Design review: a helical minibinder against a DUF4242 domain protein

The starting design is a 63-residue minibinder, two helices joined by a loop, modelled against a DUF4242 domain-containing protein from Roseobacteraceae. It lies across a largely helical surface of the target and the loops beside it. All structures and effects on binding described here are computed predictions, not measurements.

Target sequence: MFDKDFLSMVQTSALLRQFFFSSAKKIWFGILKSECHNLCTRQNGGTDMLKRFVIERDIPGIGDFSLTELCAASRASNKALADVGPSIQWQHSYIAGDKTFCIYLAESEAEIQQHSELSGIPVGKITEVHQIIDPLTANN

Starting design: SREEIRRLERRIYKLEKRFHDVLSEYEENPNASSSERRFLEFQLRNMSKRLRELREELRELRQ

The predicted pose of the binder on its target:
């Protein structure tokens, strides 16, 4: 059943695959080089109102993922961030059992939903962070 | 409305492009570890489901 749906999607996308491959050759060299550099150095210059969110994801078995699997997940996240743009930034993630708890900056939940869709990594609960405290907070 | 249709068409186009990128990575690395291939398959399944949903929405809007 899932294999049938997967194969159907591949067949249906054949024309688009041909189109992307042909068009992408003309641009990819410049885009890939520039995109990687720009992602690493992009600043929040056009957006002043980023909020912090905790994003919970249910990914069965992720606590046992190999480094290779975690690298693949990180690459998927980074590519989707580039597609959404500077209004969303991934800070880090905690991986615990069958869940992740990911810390993102974004203008709204809408950017987080776009990122989820484009990365192919579903999101669960999204909670806005209003304050961060640590042991040093006691010194105020 | 026509604006809703155009927004949905662009959204589908972006997701199809991302699906193609992931599919290409999957096909170009047949010798990649089973772990990496499993994650790419996970992405493709989720994207496939999402594309199906969006295409249905588009069909409904065009009625």
């Amino acid at each position: 059943m899932f294999d049938k749906d997967f194969l159907s999607m591949v067949q249906t996308s054949a024309l688009l695959r041909q189109f992307f491959f042909s068009s992408a050759k003309k641009i990819w060299f410049g885009i890939l080089k520039s995109e990687c550099h720009n992602l690493c150095t992009r600043q929040n210059g056009g957006t002043d109102m980023l909020k912090r969110f905790v994003i919970e994801r249910d990914i069965p078995g992720i606590g046992d993922f190999s480094l290779t699997e975690l690298c693949a997940a990180s690459r998927a996240s980074n590519k989707a961030l580039a597609d959404v743009g500077p209004s969303i930034q991934w800070q880090h993630s905690y991986i615990a059992g069958d869940k992740t708890f990911c810390i993102y900056l974004a203008e709204s939940e809408a950017e987080i939903q776009q990122h989820s869709e484009l990365s192919g990594i579903p999101v669960g609960k999204i909670t806005e962070v209003h304050q961060i405290i640590d042991p040093l907070t006691a010194n105020n | 409305s026509r604006e809703e249709i155009r927004r949905l068409e662009r959204r589908i186009y972006k997701l199809e492009k991302r699906f193609h990128d992931v599919l290409s990575e999957y096909e170009e690395n047949p010798n990649a570890s089973s772990s990496e291939r499993r994650f790419l398959e996970f992405q493709l399944r989720n994207m496939s489901k999402r594309l199906r949903e969006l295409r249905e929405e588009l069909r409904e809007l065009r009625q």

On the binder's first helix, Arg11, Arg18 and Glu25 form salt bridges with target Glu117, Asp83 and Arg75, respectively. On the second, Phe39 rests in a nonpolar patch of target Phe65, Ala72, Ala73 and Ile121, while binder Phe42, Gln43, Asn46 and Met47 follow the target from Ser119 to Pro122. The binder also touches the target's N-terminal region. Each variant is made from, and compared with, the parent sequence, meaning the best design so far.

1. Arg11Pro, in the first helix, reduces predicted binding. The salt bridge to target Glu117 disappears, and binder Leu15 and Glu25 lose contacts with target Glu117 and Arg75. Proline has neither a charge nor a backbone NH, so it probably disturbs the helix as well as removing the ion pair.

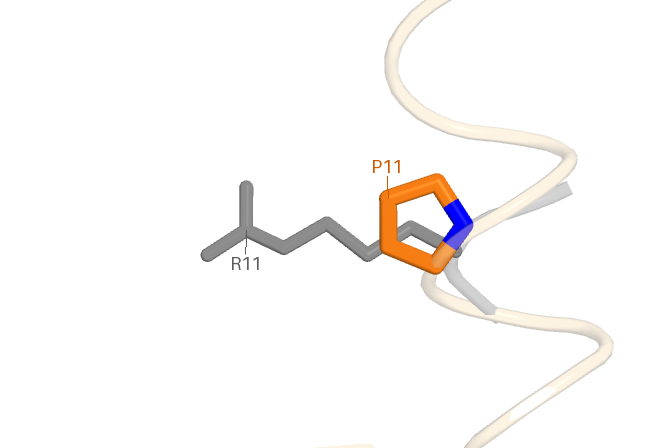
Arg11Pro, with the old side chain gray and the new one orange; target residues, blue in the close-ups, are too distant to appear here. Each close-up shows one of several predicted models, with close polar atoms joined by dashes; the text goes by what most predictions agree on, which may be fewer bonds.

2. Leu51Ala, in the second helix, leaves predicted binding essentially unchanged. Leucine only grazes target Met9, whereas alanine settles against it, and binder Glu16, His20 and Ser48 gain contacts in the same region. The large side chain seems dispensable, but the parent sequence stays.

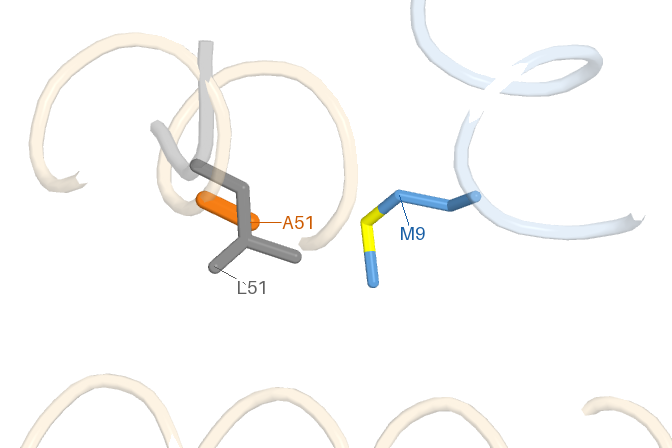
Leu51Ala beside target Met9.

3. With Ser35Lys, early in the second helix, predicted binding is improved. Serine hydrogen-bonds to target Glu69; in a shifted pose, lysine forms a salt bridge with it, lies against Phe65 and reaches the backbone of Asp64. A long, positive side chain appears to suit this acidic edge, even though binder Glu36 loses its salt bridge to target Arg75. The mutation is carried forward.

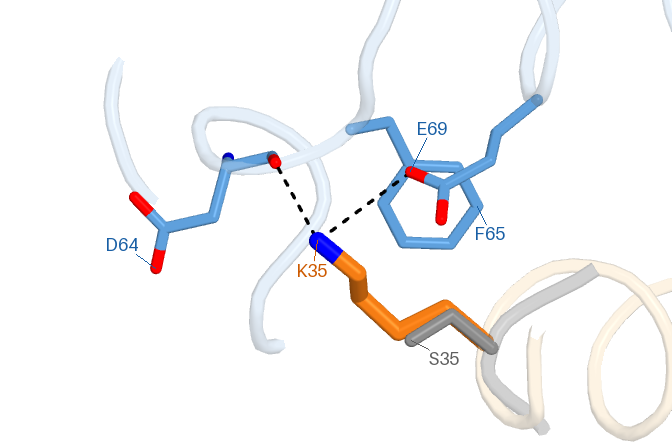
Ser35Lys with target Asp64, Phe65 and Glu69.

4. Glu41Arg and Leu44Met together improve predicted binding. Neither second-helix position has a steady target contact in the parent sequence or the variant. The pose shifts and binder Lys35 lies less closely against target Glu69, but the contacts do not explain the gain. Both mutations join the parent sequence.

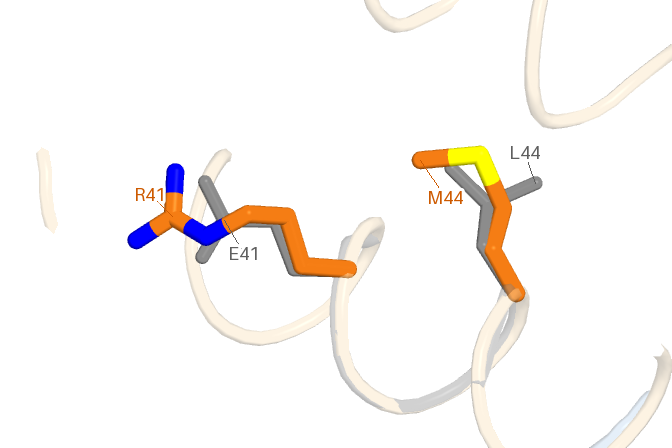
Glu41Arg and Leu44Met, with no target residue near enough to draw.

5. Predicted binding is greatly reduced by Leu15Lys, Asp21Glu and Arg55Lys. Lys15 hydrogen-bonds to the backbone of target Glu117 but gives up leucine's contact with Leu118. Glu21 keeps aspartate's charge yet loses the salt bridge to target Lys79, and binder position 55 stays out of contact. Either loss on the first helix could contribute.

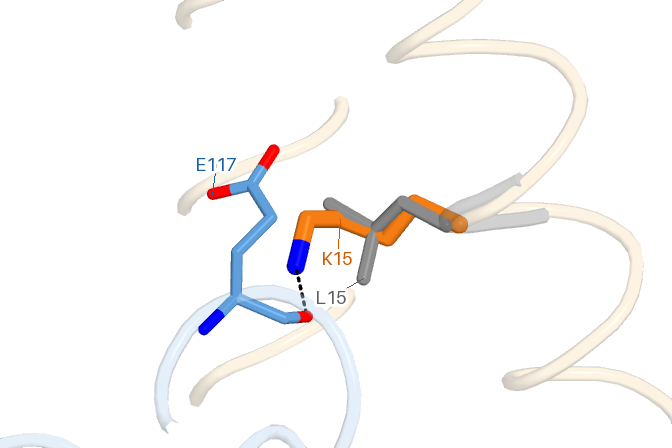
Leu15Lys beside target Glu117.

6. Arg18Gln with Phe39Leu reduces predicted binding. Gln18 still lies against target Lys79 and Leu118 but cannot keep the salt bridge to Asp83. Phe39 spans target Ile59, Phe65, Ala73 and Ile121, while the smaller leucine reaches only Phe65. Poorer filling of that patch is a plausible cause, although the two mutations are not separated.

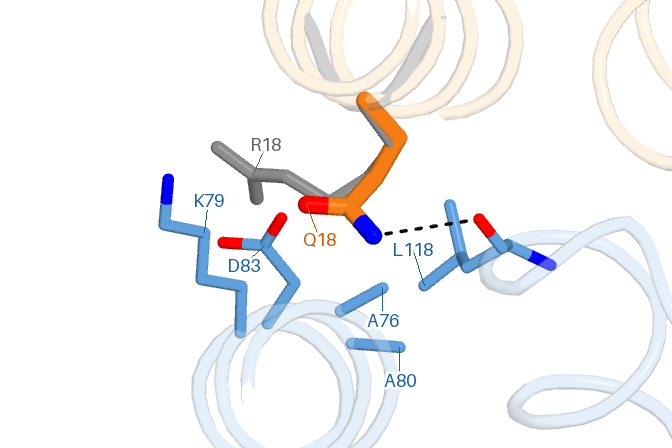
Arg18Gln among target Ala76, Lys79, Ala80, Asp83 and Leu118.

7. After Leu40Tyr, predicted binding is about the same. The larger ring rests on target Ala72, which leucine hardly reaches, while binder Glu25 loses its contact with that alanine. One contact may simply replace the other, and the mutation is not kept.

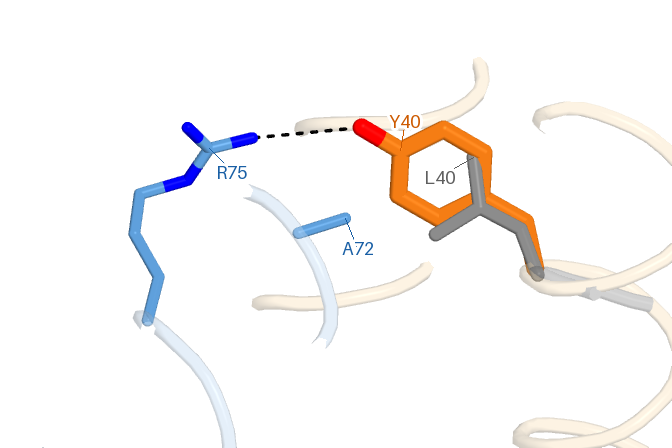
Leu40Tyr with target Ala72 and Arg75.

8. Arg11Lys, Leu15Lys and Lys17Val sharply reduce predicted binding. The salt bridge to target Glu117 passes from binder position 11 to Lys15, which again lacks leucine's contact with target Leu118. Val17 loses touch with target Met9, and the shifted first helix loses packing against target Lys79 and Ala72. Both variants containing Leu15Lys fare badly, though neither isolates it.

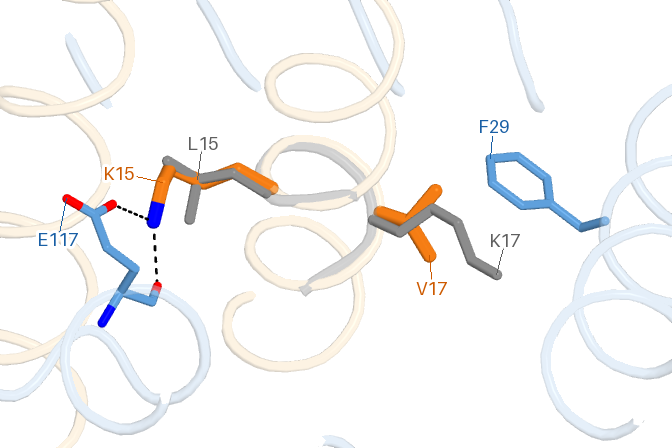
Leu15Lys and Lys17Val with target Phe29 and Glu117.

9. Predicted binding is reduced with Asp21Tyr. The ring spreads over target Arg75, Ala76 and Lys79, but the salt bridge to Lys79 is gone and the pose shifts. A short acid seems to serve this basic stretch of helix better than broader contact does.

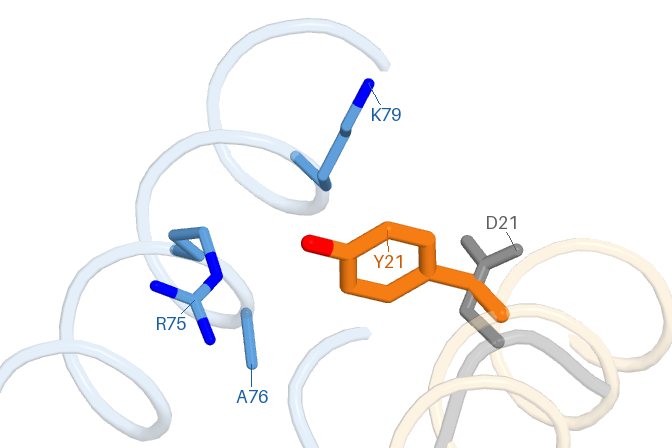
Asp21Tyr against target Arg75, Ala76 and Lys79.

10. Combining Leu23Phe, Gln43His and Asn46Ser greatly reduces predicted binding. The variant cannot be placed reliably on the target, so its contacts are unknown. In the parent sequence, Leu23 has no steady partner, while Gln43 and Asn46 hydrogen-bond to the backbone of target Ser119 and Gly120. Replacing both amides may spoil that fit, but no single mutation can be blamed.

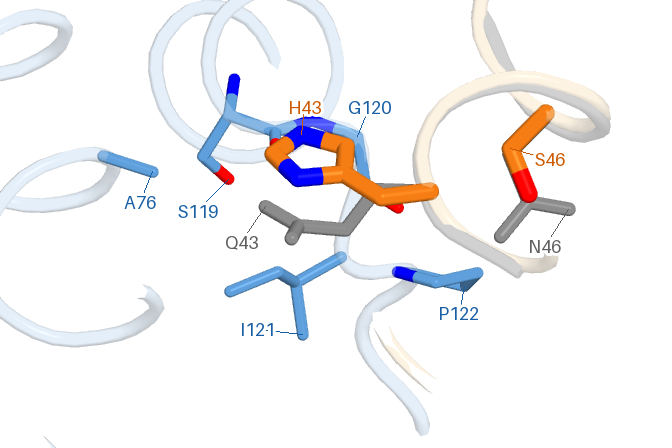
Gln43His and Asn46Ser laid onto the parent's pose, with target Ala76 and Ser119 to Pro122.

11. Glu25Asp makes no appreciable difference to predicted binding. The shorter acid keeps the salt bridge to target Arg75 and gives up contact with Ala72, which suggests that this contact matters little. The parent sequence keeps Glu25.

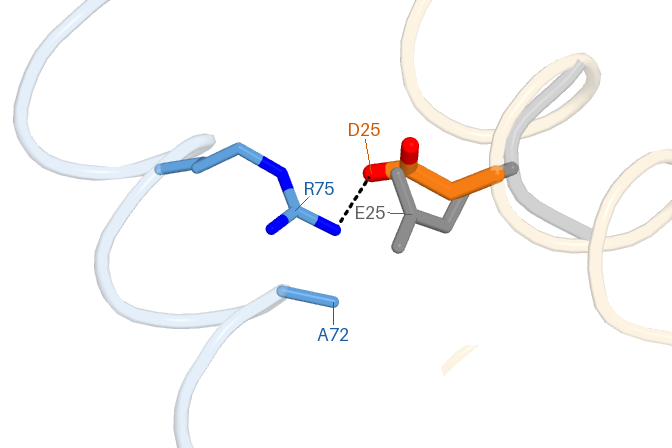
Glu25Asp with target Ala72 and Arg75.

12. Glu36Asp and Met47Thr leave predicted binding about level. Asp36 puts its negative charge near target Glu69, and Thr47 only brushes Gly120 where methionine covers both Ser119 and Gly120. New contacts in the shifted pose, including a salt bridge from binder Arg38 to target Asp64, may compensate. Neither mutation is retained.

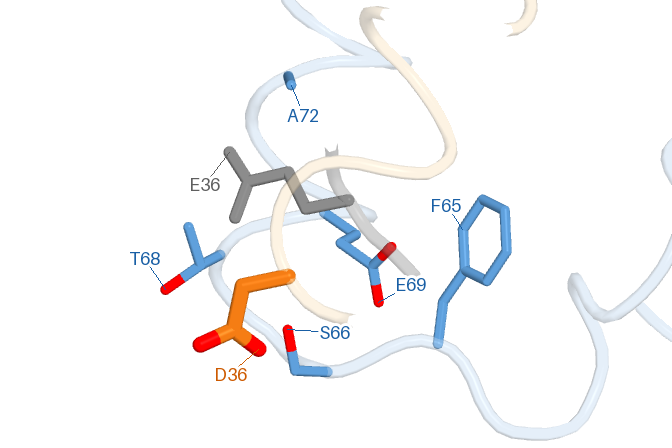
Glu36Asp near target Phe65, Thr68, Glu69 and Ala72.

13. With Leu15Met, Ser33Arg and Phe39Pro, predicted binding is greatly reduced. Met15 misses target Leu118, and Arg33, in the binder's loop, loses serine's hydrogen bond to target Glu69. Pro39 touches target Phe65, Glu69 and Ala72 but no longer reaches Ile59, Ala73 or Ile121. Proline may also distort the second helix, though all three mutations could share the cost.

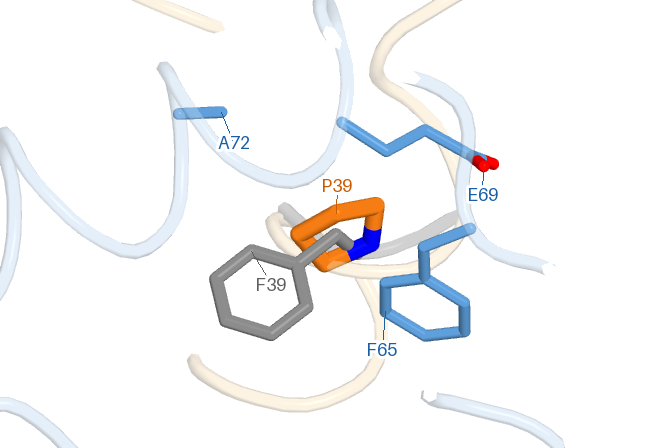
Phe39Pro with target Phe65, Glu69 and Ala72.

14. With Arg18His, Arg45His and Met47Gln, predicted binding is improved. His18 exchanges the salt bridge to target Asp83 for a hydrogen bond and adds contact with Ala80, while binder Lys17 takes over the ion pair. Gln47 stays against target Ser119 and Gly120 and adds a hydrogen bond to the backbone of Leu118. Binder position 45 has no steady contact before or after. The new polar contacts plausibly account for the gain, and all three mutations are carried forward as a set.

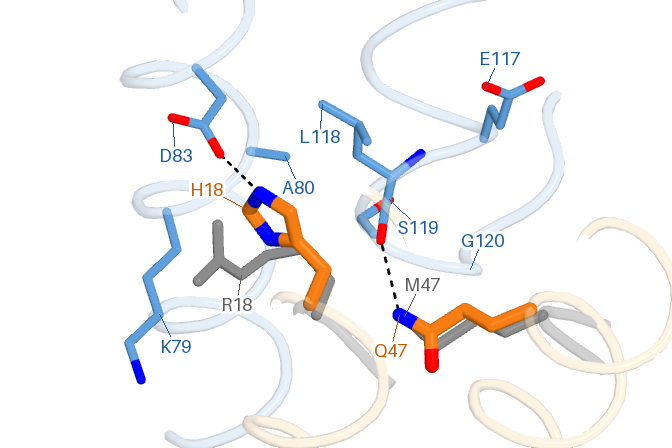
Arg18His and Met47Gln with target Lys79, Ala80, Asp83 and Glu117 to Gly120.

15. Predicted binding is effectively unchanged by Gln43Leu. Leucine loses the hydrogen bond to the backbone of target Ser119 but still lies against Gly120 and Ile121. That bond therefore seems dispensable when a side chain of similar size fills the space. Gln43 stays in the parent sequence.

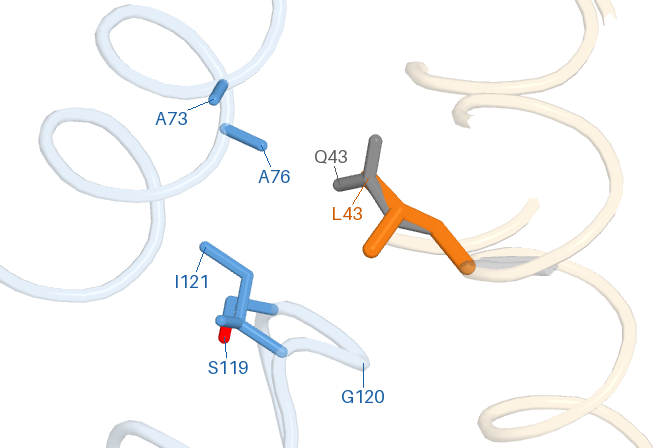
Gln43Leu among target Ala73, Ala76, Ser119, Gly120 and Ile121.

16. Glu36Asp, now alone, reduces predicted binding. Glutamate rests against target Glu69, whereas aspartate again brings the two negative charges close, and binder Ser33 loses its hold on Glu69 as the pose shifts. Repulsion is a reasonable inference. Its cost seems to depend on context, since variant 12 tolerates the mutation alongside Met47Thr in an earlier parent sequence.

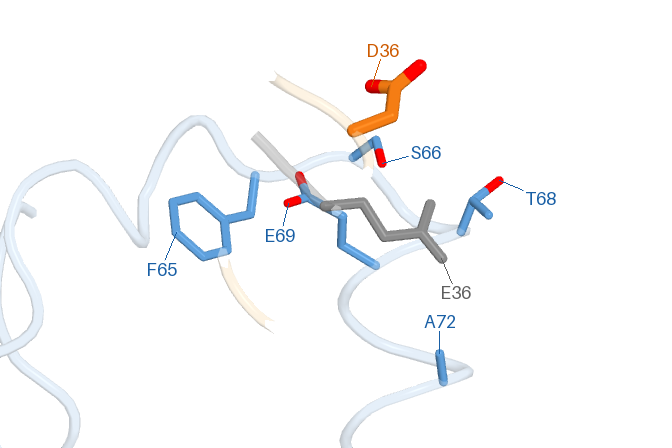
Glu36Asp near target Phe65, Thr68, Glu69 and Ala72.

17. Gln47Glu greatly reduces predicted binding. Glutamate has nearly the same shape as glutamine but lacks the amide NH2 that can donate to a backbone carbonyl. The hydrogen bond to target Leu118 and the contact with Ser119 both go, and the pose shifts. Since methionine and threonine are tolerated here earlier without that bond, placing a negative charge against the target backbone is probably part of the penalty.

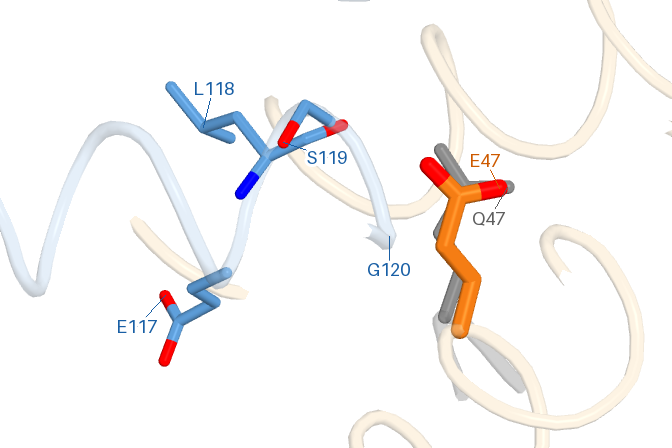
Gln47Glu beside target Glu117, Leu118, Ser119 and Gly120.

18. Leu15Asn paired with Glu25Trp leaves predicted binding much as it is. Asn15 loses target Leu118 but hydrogen-bonds to Glu117, and Trp25 lies against target Ala72 and Arg75 without the salt bridge. Gains and losses may balance, so neither the leucine nor the acid looks essential. The pair is not kept.

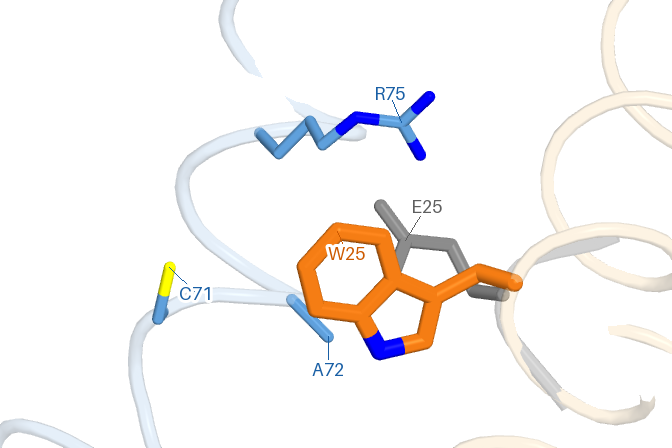
Glu25Trp with target Cys71, Ala72 and Arg75.

19. Glu25Asp, made in the current parent sequence, leaves predicted binding unchanged. As in variant 11, the salt bridge to target Arg75 survives and the contact with Ala72 is lost. Either length of acid appears adequate, and Glu25 remains.

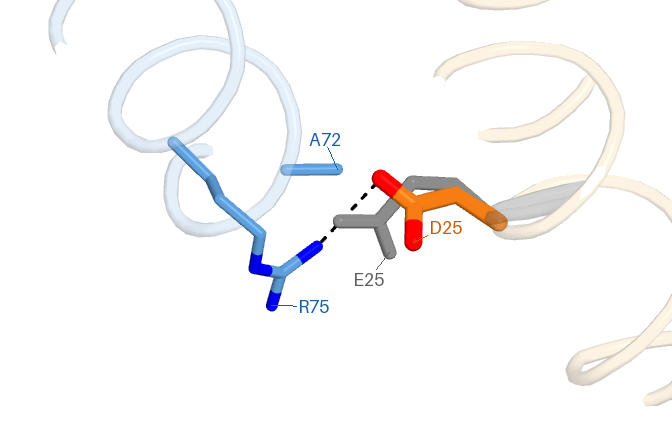
Glu25Asp with target Ala72 and Arg75.

The best design overall is variant 14, which carries Arg18His, Ser35Lys, Glu41Arg, Leu44Met, Arg45His and Met47Gln. Its predicted binding is greatly improved over the starting design, and its interface is modelled with confidence.

Final design: SREEIRRLERRIYKLEKHFHDVLSEYEENPNASSKERRFLRFQMHNQSKRLRELREELRELRQ

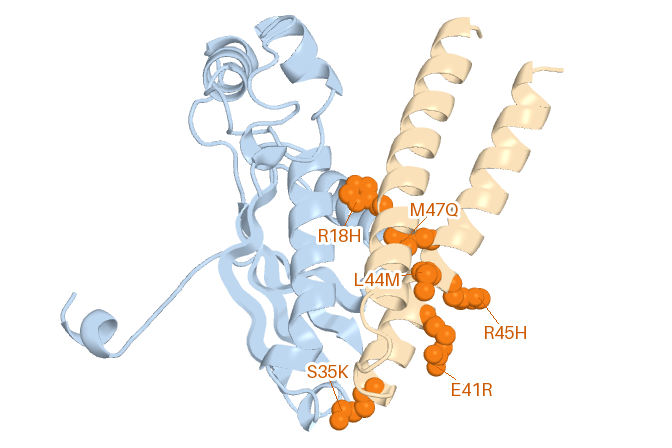
The final complex, with the target pale blue, the binder pale orange and the side chains that differ from the start as orange spheres.

On the binder's second helix, the predictions favor a large nonpolar residue, here Phe39, in the patch formed by target Ile59, Phe65, Ala73 and Ile121, although it is only ever replaced alongside other mutations. Nearby they favor lysine at binder position 35, facing target Asp64 and Glu69, the one improvement traced to a single mutation. Along the target backbone from Leu118 to Gly120, they favor neutral side chains: the best design has amides at binder positions 43, 46 and 47, and leucine also serves at 43.

On the first helix, the favored arrangement pairs binder Arg11 with target Glu117, binder Asp21 with target Lys79, and binder Lys17 and His18 with target Asp83. Binder positions 25, 40 and 51 have room for variation. The predictions argue most clearly against a negative charge at binder position 47, and also against proline at 11, tyrosine at 21 and, in the final setting, aspartate at 36. Lysine at 15, leucine or proline at 39, and replacing Gln43 and Asn46 together are also suspect, though that evidence comes only from combined mutations.